Biochemist: The target is the Ras-associating domain of mouse growth factor receptor-bound protein 14.

Its sequence is: KKQVIKVYSEDETSRALEVPSDITARDVCQLLILKNHYVDDNSWTLFEHLSHIGLERTVEDHELPTEVLSHWGVEEDNKLYLRKNYA

The starting minibinder is: MSLIERIIKFLEGLLKELNRKANTSSSARNSRLYRKMFRIAYGMYFAFKKLNREEEAARKKREGQ

Computed backbone of the complex, before any changes:
Amino acid sequence: KKQVIKVYSEDETSRALEVPSDITARDVCQLLILKNHYVDDNSWTLFEHLSHIGLERTVEDHELPTEVLSHWGVEEDNKLYLRKNYA
Amino acid sequence: MSLIERIIKFLEGLLKELNRKANTSSSARNSRLYRKMFRIAYGMYFAFKKLNREEEAARKKREGQ
């Protein structure tokens, strides 16, 4: 079953992706690296931004972004970002 | 403030602190521990947020009559 997810870049542009509901965060990163013509150096990571509490956290590779989105309230301004994780 | 709202506010603070500790810990073992605690609190936070939305909807329906 497919679902649409929206992922933002640091410049606040976004891409809407139609993905299987069981896609992993790692696979989403791979799709976006390909679509954006980025160099895959294994540092690209999804981040969840919970705007109303000012919290940003790393989405782990095994997590399902579709499950993450399912937690969000319809009026909440929450976002997924693709960023480089410089650890 | 309702009990549910108090729990949500507590969990917001807890999530922020656990996230900070996970990101700033010099020990990889401690960082992994804080991330595990974060995941537990994260699940509880959204469970209570869902419950609160359901309670508010029910209250508004009663008050709109």

Structural biologist: All the structures and binding effects here are computed, and would need confirming by experiment.

Biochemist: How does Arg39Lys fare? The binder's Arg39, in its second helix, forms a salt bridge with target Glu60.

Structural biologist: Predicted binding is essentially unchanged. Lysine keeps the bridge, so either positive side chain seems to serve. The starting design remains the parent, the best so far, on which each candidate is built.

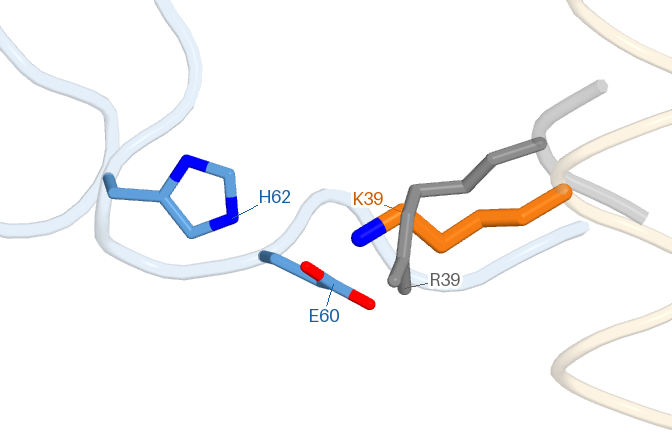
Arg39Lys near target Glu60 and His62, with the old side chain gray, the new one orange and target residues blue. Here and below, any dashes link polar atoms that lie close in one sampled model; the text goes by what most predictions agree on, which may be fewer bonds.

Biochemist: And Phe38Trp/Lys49His? Phe38 rests against target Leu55 and Arg57, while Lys49 hydrogen-bonds to target His52 and pairs with Glu76.

Structural biologist: That candidate scores far below the parent, and no reliable binding arrangement emerges. Tryptophan may be too bulky, or the mostly neutral histidine may forfeit the salt bridge.

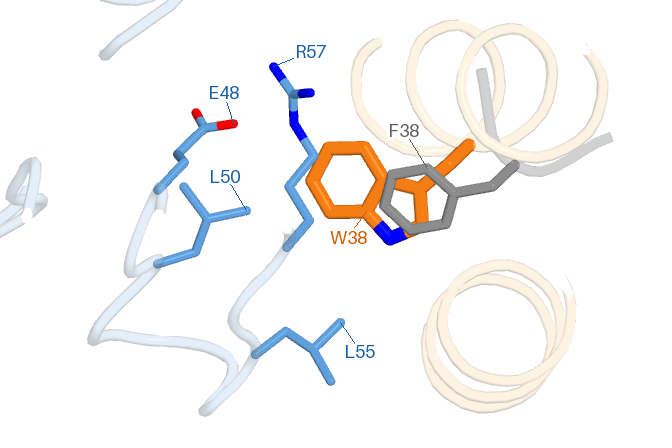
Phe38Trp with target Glu48, Leu50, Leu55 and Arg57.

Biochemist: What about Lys16Ile/Lys49Thr? Along with Lys49, it replaces a first-helix lysine that lies against target Ile53 and hydrogen-bonds to its backbone.

Structural biologist: Predicted binding is reduced. Ile16 only grazes target Ile53 and Leu55, and Thr49 has no lasting contact. Binder Arg53 takes over the bridge to target Glu76, but binder Leu15 and Tyr42 lose contacts. Either change could be responsible.

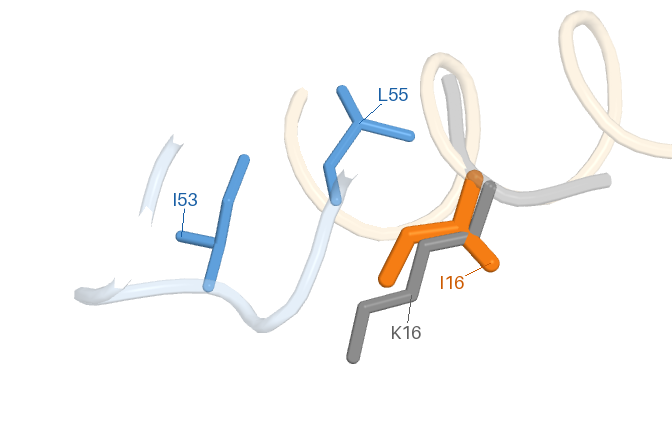
Lys16Ile beside target Ile53 and Leu55.

Biochemist: Asn30Asp changes a second-helix residue with no stable target contact. What happens?

Structural biologist: It ranks slightly better and becomes the parent. Asp30 has no stable partner on the target either, so contacts don't explain the small gain.

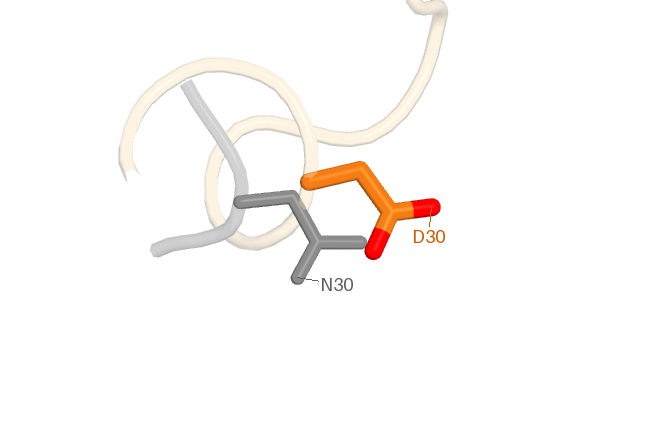
Asn30Asp, with no target residue near enough to draw.

Biochemist: Next is Leu15Gly/Arg39Lys/Lys49Asn. The old residues touch target Leu55, Glu60 and Glu76, respectively.

Structural biologist: It is a far poorer predicted binder and cannot be placed with confidence. Arg39Lys was tolerated alone, so suspicion falls on the other two: glycine removes a hydrophobic side chain and can loosen a helix, while asparagine removes a charge.

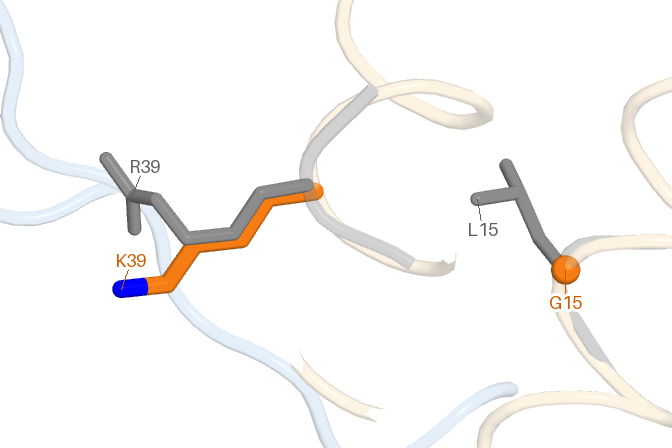
Arg39Lys and Leu15Gly, with the old binder overlaid on the new pose and no target residue close enough to show.

Biochemist: What does Asn19His/Tyr42Asp do? Asn19 touches target Leu55 and hydrogen-bonds to the Glu56 backbone. Tyr42 both packs against and hydrogen-bonds to target Glu48 and Arg57.

Structural biologist: It ranks worse, and the binder sits differently. His19 bonds to target Glu48 and touches Leu50 and Leu55. Asp42 bonds to target His52 but lies near the like-charged Glu76. An acid may be unwelcome beside target Glu48, which could explain the rearrangement.

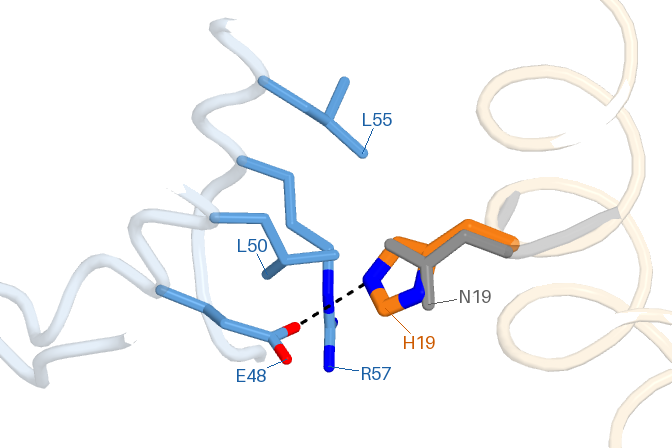
Asn19His with target Glu48, Leu50, Leu55 and Arg57, the old binder overlaid on the new pose.

Biochemist: And Tyr42His/Phe46Gln? That replaces the same tyrosine, plus a phenylalanine lying against target Leu50 and His71.

Structural biologist: Predicted binding is greatly reduced. His42 keeps the hydrogen bonds to target Glu48 and Arg57, and Gln46 retains target His71 but loses Leu50. The binder shifts, and its Lys16 and Asn19 lose their bonds to the target backbone. The larger rings may supply packing that hydrogen bonds cannot replace.

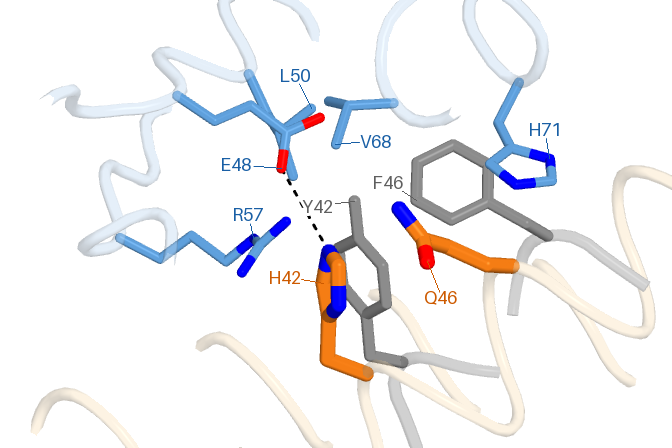
Tyr42His/Phe46Gln with target Glu48, Leu50, Arg57, Val68 and His71.

Biochemist: How about Arg39Lys/Tyr45Met/Lys49Asn? Tyr45 touches target Ile53, and the other two bridge to target Glu60 and Glu76.

Structural biologist: It scores far below the parent, with no trustworthy pose to inspect. Losing the ring at 45, the charge at 49, or both is the likely cause.

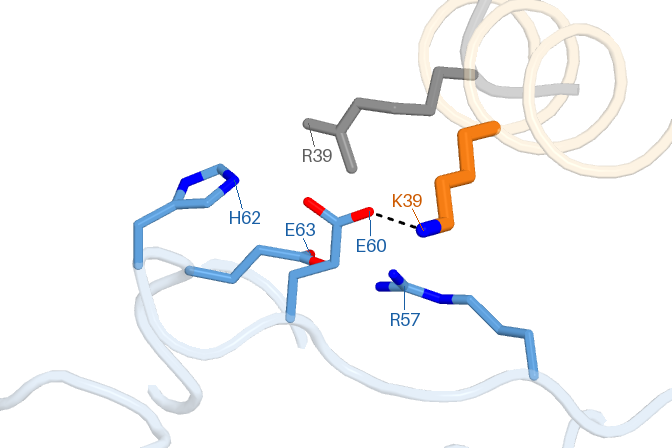
Arg39Lys with target Arg57, Glu60, His62 and Glu63.

Biochemist: What of Lys16Gly alone, at the lysine that meets target Ile53?

Structural biologist: It ranks far worse. Gly16 makes no persistent contact, and binder Asn19 loses its bond to the backbone of target Glu56. Glycine's flexibility and lack of a side chain may unsettle this stretch of helix.

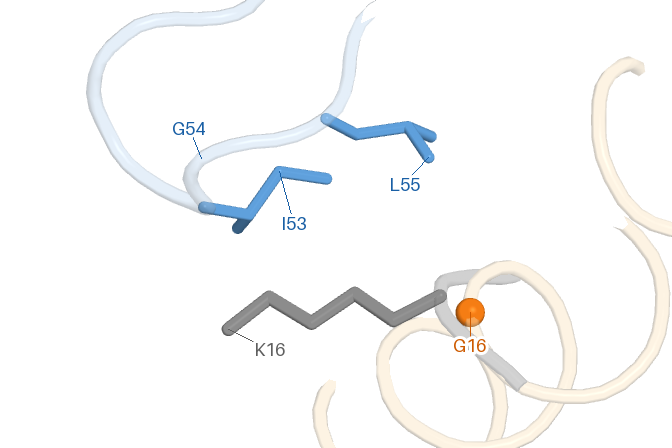
Lys16Gly beside target Ile53, Gly54 and Leu55.

Biochemist: And Leu15Val/Arg39Tyr, where leucine touches target Leu55 and arginine pairs with target Glu60?

Structural biologist: This is a poorer predicted binder. Val15 only brushes target Ile53 and Leu55. Tyr39 trades the salt bridge for hydrogen bonds to target Arg57 and Glu63, while binder Tyr42 loses its bond to that arginine. The new bonds apparently don't repay the lost packing and charge.

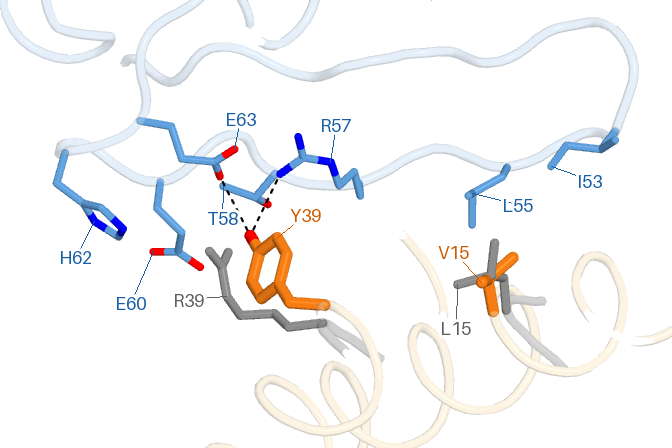
Arg39Tyr and Leu15Val with target residues including Ile53, Leu55, Arg57, Glu60 and Glu63.

Biochemist: What does Lys16Ile do by itself, given lysine's packing and backbone bond at target Ile53?

Structural biologist: Predicted binding is about unchanged, so the parent stays. Ile16 merely skims target Ile53 and Leu55. The lysine's hydrogen bond therefore looks dispensable, and Lys49Thr becomes the likelier cause of the Lys16Ile/Lys49Thr result.

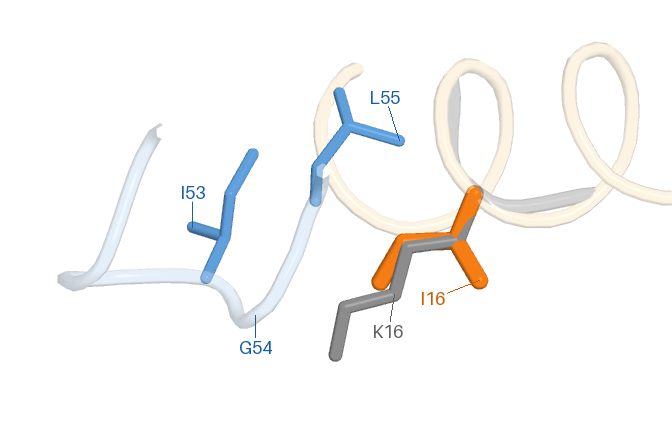
Lys16Ile beside target Ile53, Gly54 and Leu55.

Biochemist: Next is Lys16Val/Phe38Ile/Tyr42Thr. On the target, the lysine meets Ile53, the phenylalanine Leu55 and Arg57, and the tyrosine Glu48 and Arg57.

Structural biologist: It ranks far worse. Val16 hardly reaches target Ile53. Ile38 and Thr42 still touch target Arg57, but give up Leu55 and Glu48. All three new residues are beta-branched, so poorer helix formation may add to the lost coverage.

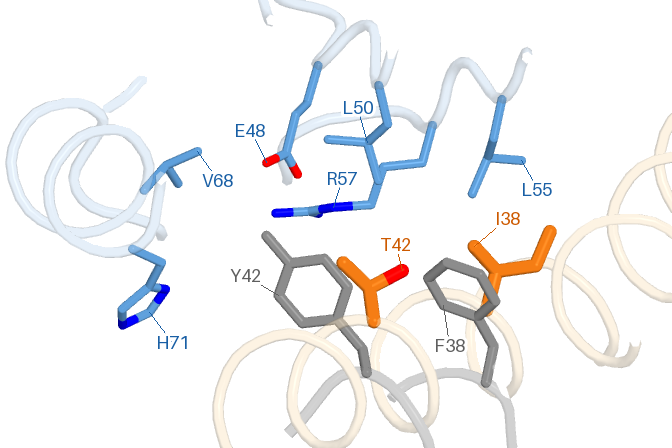
Tyr42Thr and Phe38Ile with target residues including Glu48, Leu55 and Arg57.

Biochemist: And Lys16Tyr/Phe38Glu, at those same contacts with target Ile53, Leu55 and Arg57?

Structural biologist: Predicted binding is sharply reduced, and the binder's placement is uncertain. Glutamate is probably a poor partner for the target's hydrophobic Leu55, though the tyrosine could contribute too.

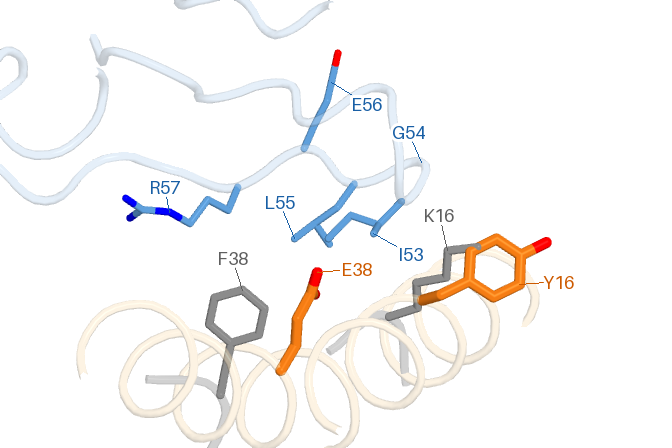
Phe38Glu and Lys16Tyr with target residues Ile53 through Arg57.

Biochemist: What about Lys9Glu/Lys16Leu? In the first helix, Lys9 has no regular target contact, while Lys16 meets target Ile53.

Structural biologist: Predicted binding is improved, and this becomes the parent. Leu16 settles against target Leu55, while Glu9 stays out of contact. Leucine suits both a helix and a hydrophobic neighbor, but the charge reversal at 9 may matter as well.

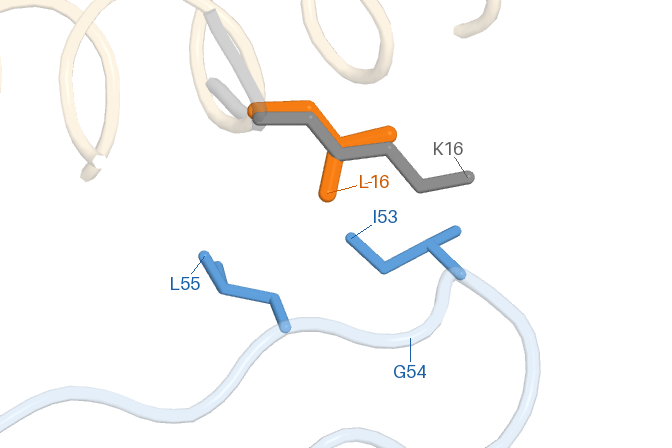
Lys16Leu beside target Ile53, Gly54 and Leu55.

Biochemist: How does Glu12Ser/Arg39Tyr/Lys49Asn compare? Glu12 lies against target Ile53, and the others bridge to target Glu60 and Glu76.

Structural biologist: It probably ranks worse, so the parent stays. Ser12 still touches target Ile53, Tyr39 bonds to target Arg57, and Asn49 scarcely reaches target Glu76. The missing salt bridges could account for a decline.

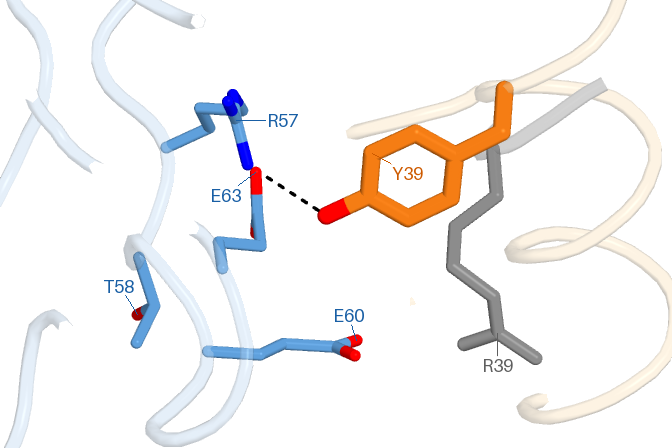
Arg39Tyr with target Arg57, Thr58, Glu60 and Glu63.

Biochemist: And Leu16Lys/Tyr42Arg/Lys61Ala? Leu16 touches target Leu55, Tyr42 engages target Glu48 and Arg57, and Lys61, late in the second helix, has no stable target contact.

Structural biologist: It scores far above the parent and replaces it. Lys16 returns to target Ile53, and Ala61 remains uninvolved. Arg42 forms a salt bridge with target Glu48, lies against Val68, and hydrogen-bonds to that valine's backbone and to His71. Binder Asn19, Arg35 and Arg39 gain packing against target Arg57, Glu60 and Glu63, respectively. Arg42's network plausibly outweighs repulsion from nearby target Arg57, although no candidate isolates that change.

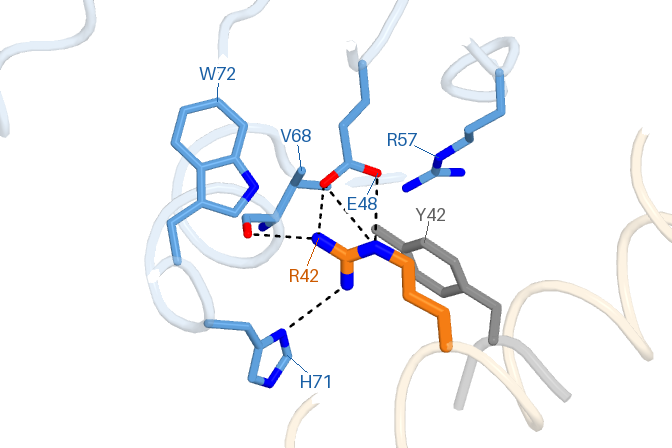
Tyr42Arg with target Glu48, Arg57, Val68, His71 and Trp72.

Biochemist: What happens with Glu12Asp/Asn19Ile? Glu12 touches target Ile53, and Asn19 meets target Leu55, Arg57 and the Glu56 backbone.

Structural biologist: It is a much poorer predicted binder, without a dependable pose. Isoleucine's side chain cannot make the asparagine's hydrogen bond, and aspartate is shorter and less helix-friendly than glutamate. Either could matter.

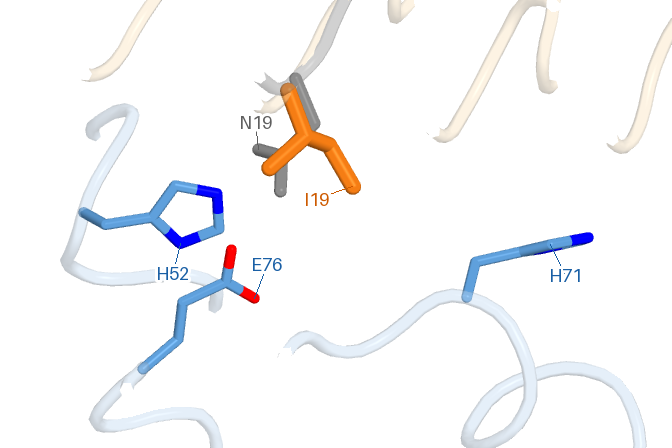
Asn19Ile with target His52, His71 and Glu76, the old binder overlaid on the new pose.

Biochemist: And Arg35Thr/Phe38Val/Tyr45Ser? Arg35 rests against target Glu60, Phe38 against target Leu55 and Arg57, and Tyr45 against target Ile53.

Structural biologist: It ranks far worse, and no convincing complex emerges. Shrinking all three side chains probably removes too much packing surface.

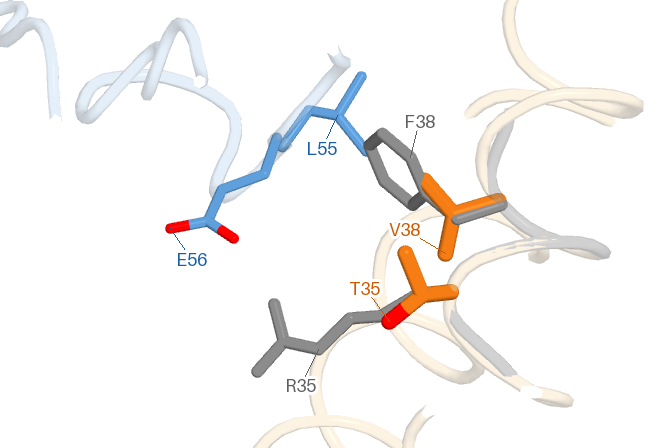
Phe38Val and Arg35Thr with target Leu55 and Glu56, the old binder overlaid on the new pose.

Biochemist: Which design is best overall?

Structural biologist: The one carrying Lys9Glu/Asn30Asp/Tyr42Arg/Lys61Ala, with position 16 back to lysine. It ranks far better than the start, and its interface is predicted with confidence.

Its sequence is: MSLIERIIEFLEGLLKELNRKANTSSSARDSRLYRKMFRIARGMYFAFKKLNREEEAARKAREGQ

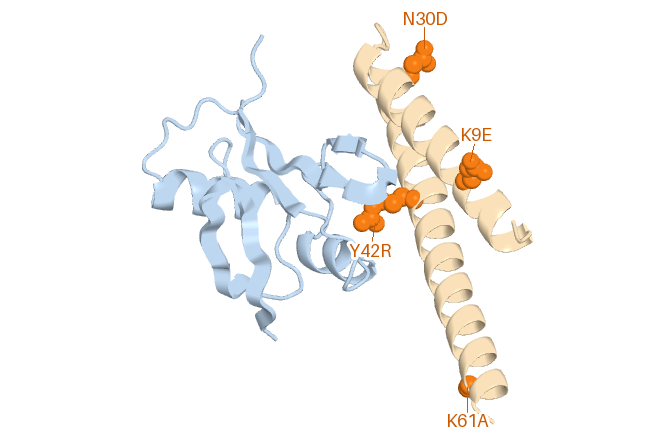
The whole final complex, with the target pale blue, the binder pale orange and side chains that differ from the start as orange spheres.

Biochemist: So what does this target want from a binder?

Structural biologist: The predictions favor hydrophobic packing combined with well-placed positive charges. The binder's aromatic Phe38, Tyr45 and Phe46 cover target Leu55, Ile53 and Leu50, respectively. Arginine or lysine at 39 pairs with target Glu60, and binder Lys49 and Arg53 pair with target Glu76. At 42, the best design has an arginine reaching target Glu48, Val68 and His71.

In the binder's first helix, they favor keeping Asn19 for its bond to the target backbone, while position 16 accommodates lysine, isoleucine or leucine. They disfavor glycine at 16, and candidates that shrink the aromatic residues, put acids at 38 or 42, or remove the charge at 49. Most of those warnings come from combined changes, so they are less certain for any single position.